Designing a nanobody against a DUF4913 protein

A surface that mixes charged, polar and oily groups poses a chemical problem: a binder has to cover the nonpolar parts while replacing the water that the polar ones lose. The site considered here, on the DUF4913 domain-containing protein of Corynebacterium durum, has carboxylates, amides and hydrophobic side chains on helices beside a lysine-bearing loop.

Target sequence: MTAKSHEFKFQTVYEFVDQFILVTYATPPSRTRSVNWAPQWWSHPEAMLRLHTLWMSYETMRKDAPATFLEPFLRLSCDYHMRYLMQEGGVFAACKKQDFDSVPLRTTPIHEEHEEKEE

Starting nanobody (VHH): QVQLVESGGGLVQPGGSLRLSCVASGFTSSNYSLNWFRQAPGKEREFVAGVTAYSGVTYYADSVKGRFTVSRDDAKNTVYLQMNSLKPEDTGVYYCKRTDFDGNDVLWGQGTQVTVSS

All structures and changes in binding described here are predictions, not measurements. Numbering runs sequentially along each chain and follows no antibody scheme. Target residues are labelled as such, and all others are the binder's. A script makes each candidate by mutating the parent sequence, the best design so far, which is replaced only when a candidate improves on it.

The first candidate combines Y59→Q in CDR2 with F101→W in CDR3. Y59 lies against target Q11, T12 and E15, and F101 against target F20, V23 and T24. The variant is predicted to bind less strongly than the parent sequence. Its placement is uncertain, so neither the lost tyrosine ring nor the larger indole can be singled out.

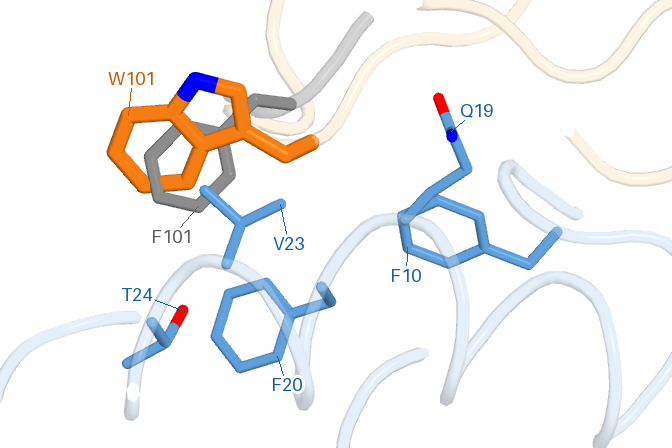
F101→W, with the old side chain gray, the new one orange, and target F10, Q19, F20, V23 and T24 blue. Each close-up shows one of several predicted models, with close polar atoms joined by dashes; the text goes by what most predictions agree on, which may be fewer bonds.

Y54→L and Y59→I make two CDR2 aromatics aliphatic. Y54 rests on target D18 and forms a backbone hydrogen bond with it, while Y59 covers target Q11, T12 and E15. The computed verdict is a large loss. No reliable complex emerges, though branched side chains may be poor substitutes for one or both flat rings.

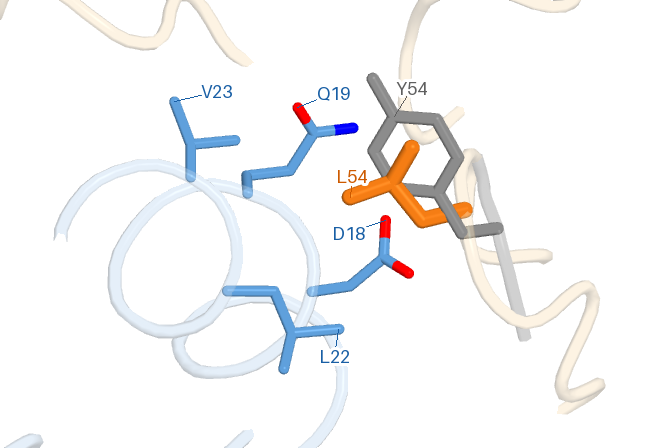
Y54→L beside target D18, Q19, L22 and V23.

D102→W and N104→D alter CDR3, where D102 has a backbone hydrogen bond with target K9 and N104 grazes target P66. The pair outperforms the parent sequence in the prediction and is carried forward. W102 only brushes target K9, and D104 has no lasting partner. Y54 gains target L22, while T99 loses target F10 and its bond to target E15. These contacts do not readily explain the gain.

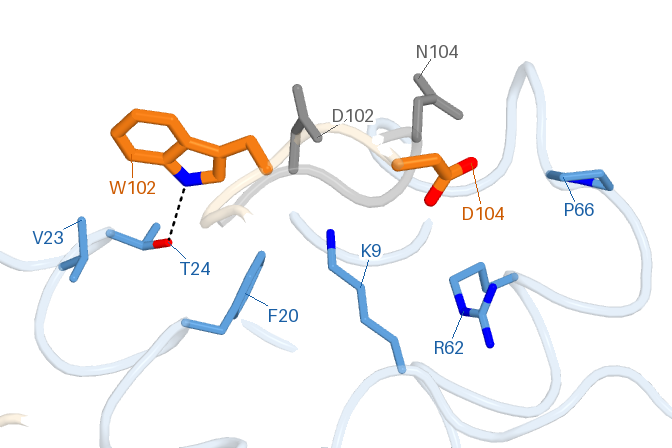
D102→W and N104→D with target K9, F20, V23, T24, R62 and P66.

N35→E changes a CDR1 residue that hydrogen-bonds to target E15, and Y54→F removes the hydroxyl from a ring by target D18 and L22. Together they greatly decrease predicted affinity. The binder cannot be placed with confidence. Repulsion between E35 and target E15 is plausible, but the missing hydroxyl could also matter.

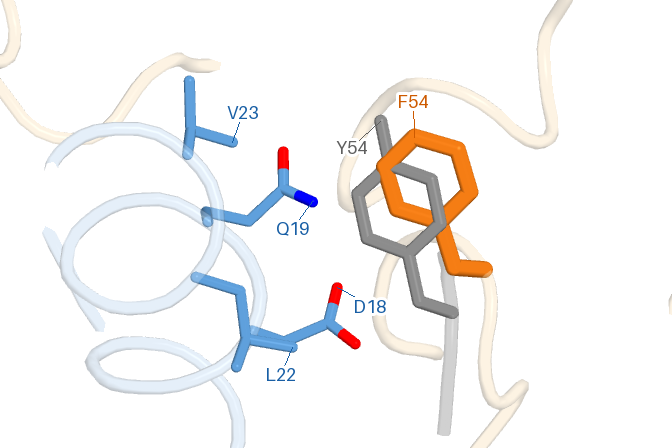
Y54→F, laid onto the parent's pose, near target D18, Q19, L22 and V23.

S33→D comes with Y59→K. S33, in CDR1, nestles against target E15 and Q19 and hydrogen-bonds with both, while Y59 contacts target Q11, T12 and E15. Engineered into the parent sequence, the mutations sharply loosen modelled binding. The resulting geometry is unresolved, although an acid beside target E15 is again a reasonable suspect.

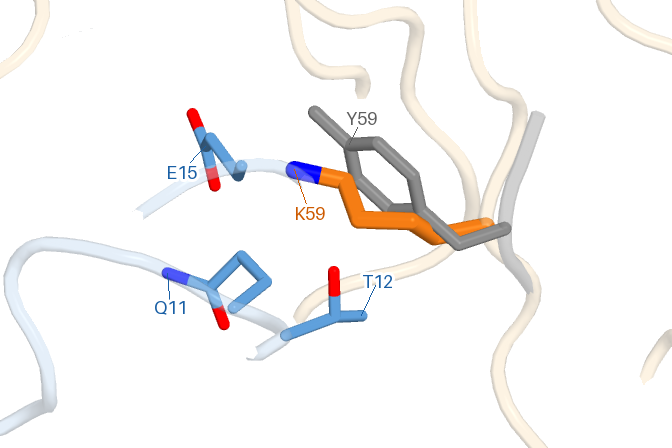
Y59→K, laid onto the parent's pose, near target Q11, T12 and E15.

S33→L replaces the same serine by target E15 and Q19, and F101→A removes a ring now touching target V23. The predicted verdict is greatly reduced binding. There is no dependable structure to inspect, but crowding a polar spot and uncovering a nonpolar one could each contribute.

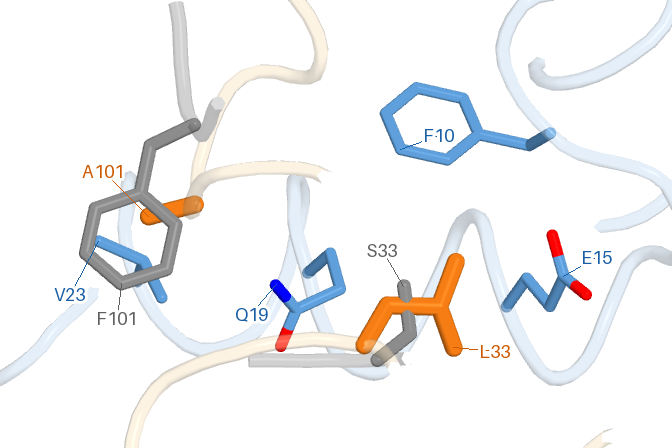
F101→A and S33→L with target F10, E15, Q19 and V23.

G56→L and V57→I enlarge neighbouring CDR2 residues. G56 has no regular contact, and V57 leans on target Y14. The variant is predicted to bind more strongly and becomes the parent sequence. L56 still has no steady partner, but I57 reaches both target Y14 and W42. S55 also meets target W42, giving up a hydrogen bond to target D18, and Y59 loses target Q11. Better coverage of the aromatic patch probably helps, though the two mutations are not tested separately.

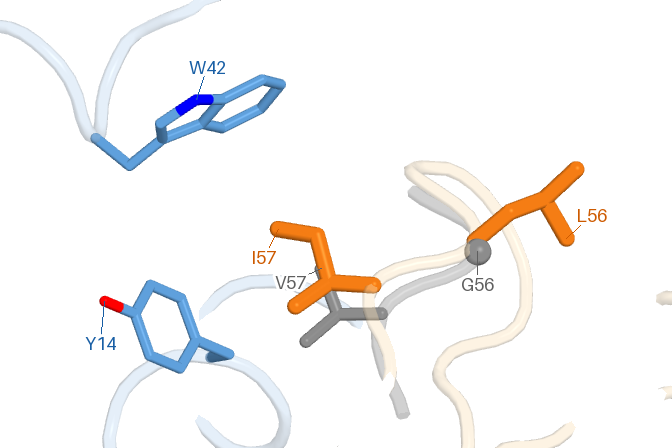
V57→I and G56→L beside target Y14 and W42.

V106→P changes a CDR3 residue with no persistent target contact. The computed verdict is a gain, and the proline joins the parent sequence. It makes no steady contact either, and the backbone bond between S55 and target D18 disappears. Proline restricts backbone motion, so it may help indirectly by holding CDR3 in a useful shape.

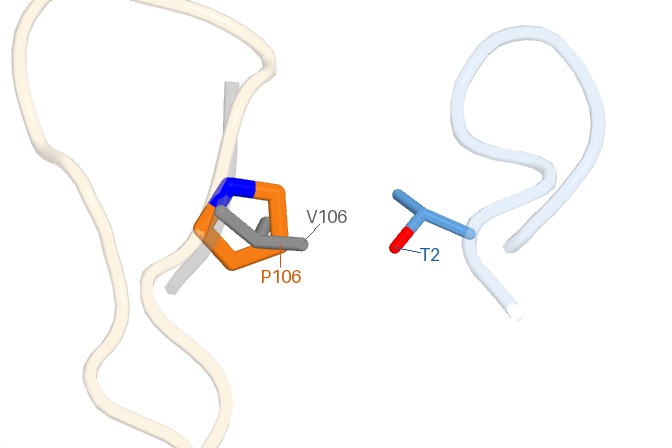
V106→P with target T2.

N35→F replaces a hydrogen-bond partner of target E15, while D105→S changes a CDR3 residue with no stable contact. The pair is predicted to underperform the parent sequence by a wide margin. No convincing arrangement is found. Suspicion falls more naturally on the bulky phenylalanine, which cannot donate a side-chain hydrogen bond, but its effect is not isolated.

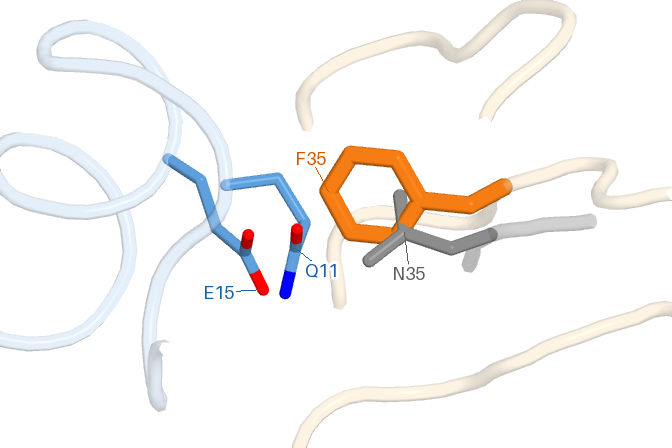
N35→F near target Q11 and E15.

A53→L enlarges a CDR2 residue that forms a backbone hydrogen bond with target D18. This change alone greatly decreases predicted affinity. The bond survives and S55 regains its bonds to target D18, but N31 loses a backbone bond with target Q19. Leucine may be too large here, disturbing how neighbouring CDR1 sits on the helix.

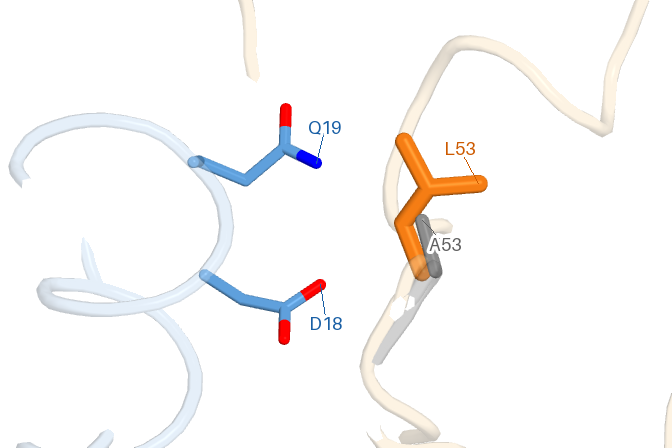
A53→L beside target D18 and Q19.

T99→D and G103→V both lie in CDR3. In the current parent sequence, T99 touches target K9 and F10 and hydrogen-bonds to target E15, while G103 has a backbone bond with target K9. The mutations loosen modelled binding severely. D99 forms a salt bridge with target K9 but loses the other two partners, and V103 scarcely reaches that lysine. Backbone bonds from F101 to target K9 and from N31 to target Q19 also vanish. The salt bridge, even with new contacts at S55 and F101, apparently cannot repay these losses.

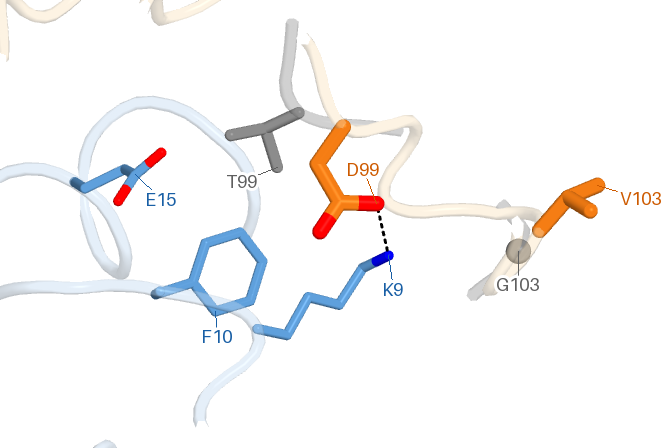
T99→D and G103→V with target K9, F10 and E15.

N31→S shortens the CDR1 residue that has a backbone hydrogen bond with target Q19. The predicted verdict is essentially unchanged binding, so the parent sequence keeps N31. Serine preserves the bond, and D104 picks up contact with target R62. An interaction through the backbone plausibly tolerates either small polar side chain.

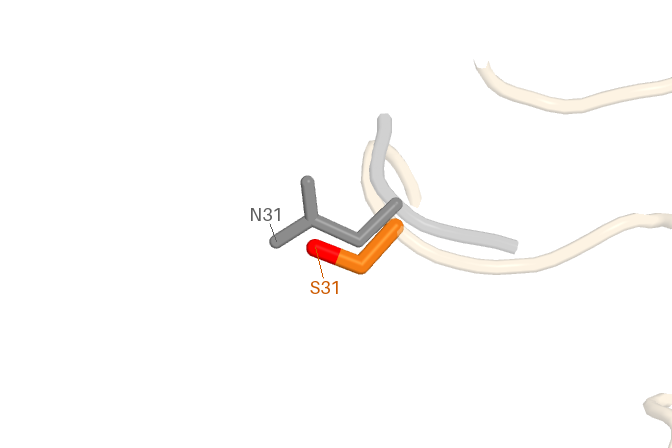
N31→S, with no target residue near enough to be drawn.

Y54→K is paired with D100→N. Y54 lies over target D18 and L22, and D100 has a backbone bond with target K9. The variant is expected to bind less strongly than the parent sequence. Those contacts persist, and K54 adds a hydrogen bond to the backbone of target D18, while T99 loses its bond to target E15. The cause is unclear, since that same bond also disappears in an earlier, improved candidate.

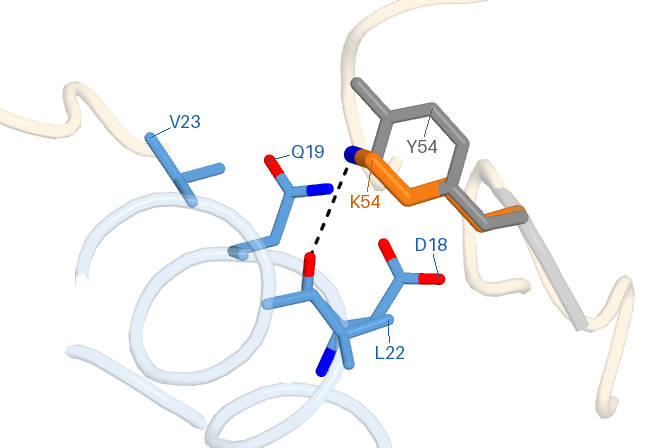
Y54→K beside target D18, Q19, L22 and V23.

S33→N puts an amide in place of the hydroxyl that bonds to target E15, next to target Q19. The computed verdict is a large loss. N33 keeps its contacts with target Q19 but now bonds to the backbone of target E15, and S55 regains bonds to target D18. Serine's short reach probably suits the target carboxylate in a way asparagine cannot copy.

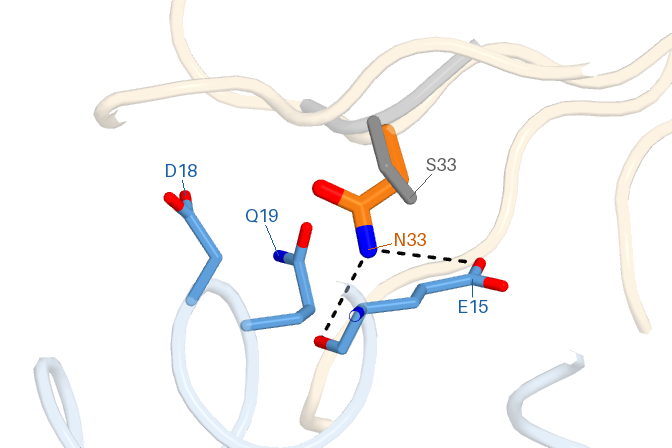
S33→N with target E15, D18 and Q19.

S33→Q tries a longer amide in place of the serine against target E15 and Q19. In the prediction it falls far below the parent sequence. Q33 touches both residues but has no hydrogen bond to target E15. In CDR3, W102 gains target F20, V23 and T24 as F101 loses target F20. Polarity alone seems insufficient at position 33, where size also appears to count.

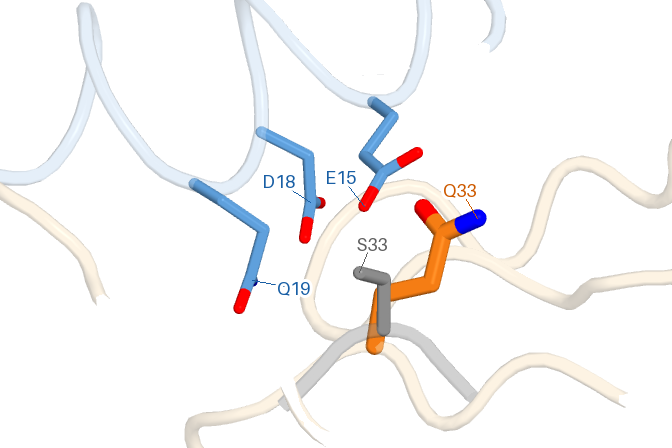
S33→Q with target E15, D18 and Q19.

S55→A and Y59→G trim CDR2, where S55 touches target W42 and Y59 touches target T12 and E15. The changes greatly decrease predicted affinity. The model settles on no trustworthy orientation. Removing the tyrosine could cost both contact surface and backbone rigidity, though the lost serine hydroxyl may share the blame.

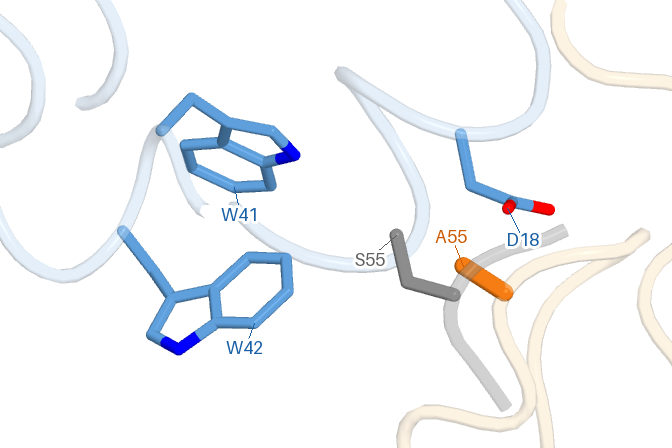
S55→A, laid onto the parent's pose, near target D18, W41 and W42.

I57→T changes the residue spanning target Y14 and W42, and W102→D restores the starting aspartate where tryptophan skims target K9. Built into the parent sequence, they loosen modelled binding. T57 retains only target Y14, S55 also leaves target W42, and N31 loses its bond with target Q19, while D102 stays marginal. Uncovering the aromatic patch is a likely cost, but the reversion may contribute.

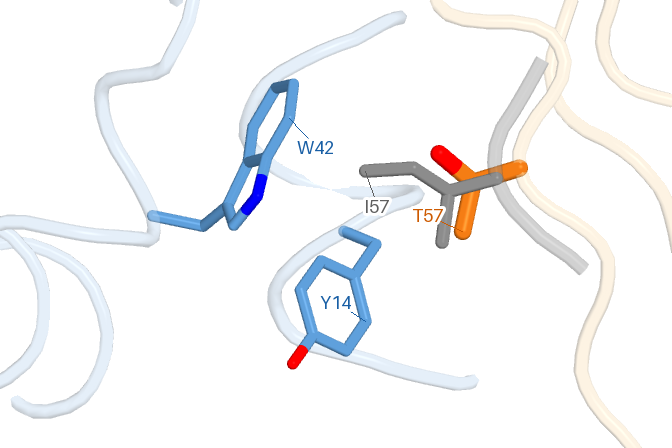
I57→T beside target Y14 and W42.

Y59→A removes the ring lying on target T12 and E15, and G103→Y adds one where the backbone bonds with target K9. The predicted verdict is reduced binding. Y103 keeps that bond, but A59 has only a glancing contact with target T12, and T99 loses its bond to target E15. Lost coverage at position 59 would fit the other candidates mutated there, although each carries a second mutation.

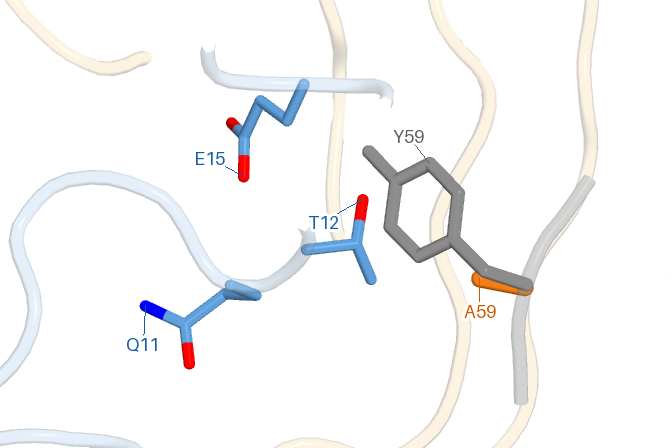
Y59→A near target Q11, T12 and E15.

The best design overall carries G56→L, V57→I, D102→W, N104→D and V106→P. It is predicted to bind far better than the starting nanobody, with moderate confidence in the modelled interface.

Final sequence: QVQLVESGGGLVQPGGSLRLSCVASGFTSSNYSLNWFRQAPGKEREFVAGVTAYSLITYYADSVKGRFTVSRDDAKNTVYLQMNSLKPEDTGVYYCKRTDFWGDDPLWGQGTQVTVSS

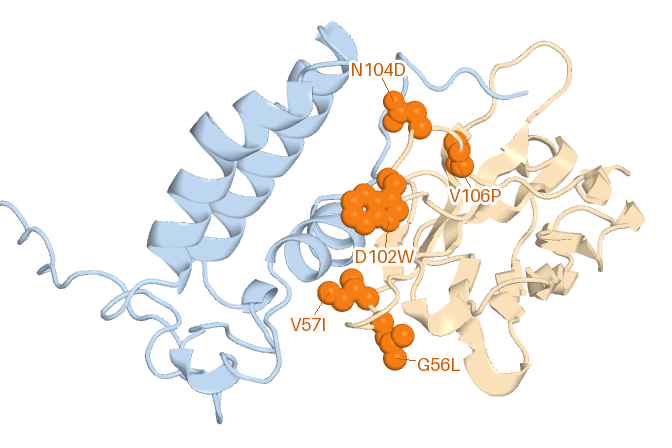
The whole final complex, with the target pale blue, the binder pale orange and side chains that differ from the start as orange spheres.

The predictions favor a binder that meets target E15 with compact, neutral hydrogen-bond donors: S33, N35 and T99. The evidence is clearest for serine at 33, where even an amide alone causes a large predicted loss. Every candidate with an acid at one of these positions also fares much worse, though always alongside another mutation. Backbone bonds tie N31 to target Q19, A53 and Y54 to target D18, and D100, F101 and G103 to target K9. Position 53 prefers alanine to leucine, whereas 31 accepts serine.

Around this polar centre, the predictions favor nonpolar cover: I57 on target Y14 and W42, Y54 on target L22, Y59 on target T12 and E15, and F101 on target F20 and V23. These preferences are inferred from paired mutations, and framework F37 and F47, which touch target Q11, are untested. In CDR3, proline is favored at 106, as is W102 together with D104, which forms a salt bridge with target R62 in the final model. The changes to avoid, by these predictions, are added bulk at 33 or 53, negative charge beside target E15, and removal of the interface's aromatic rings.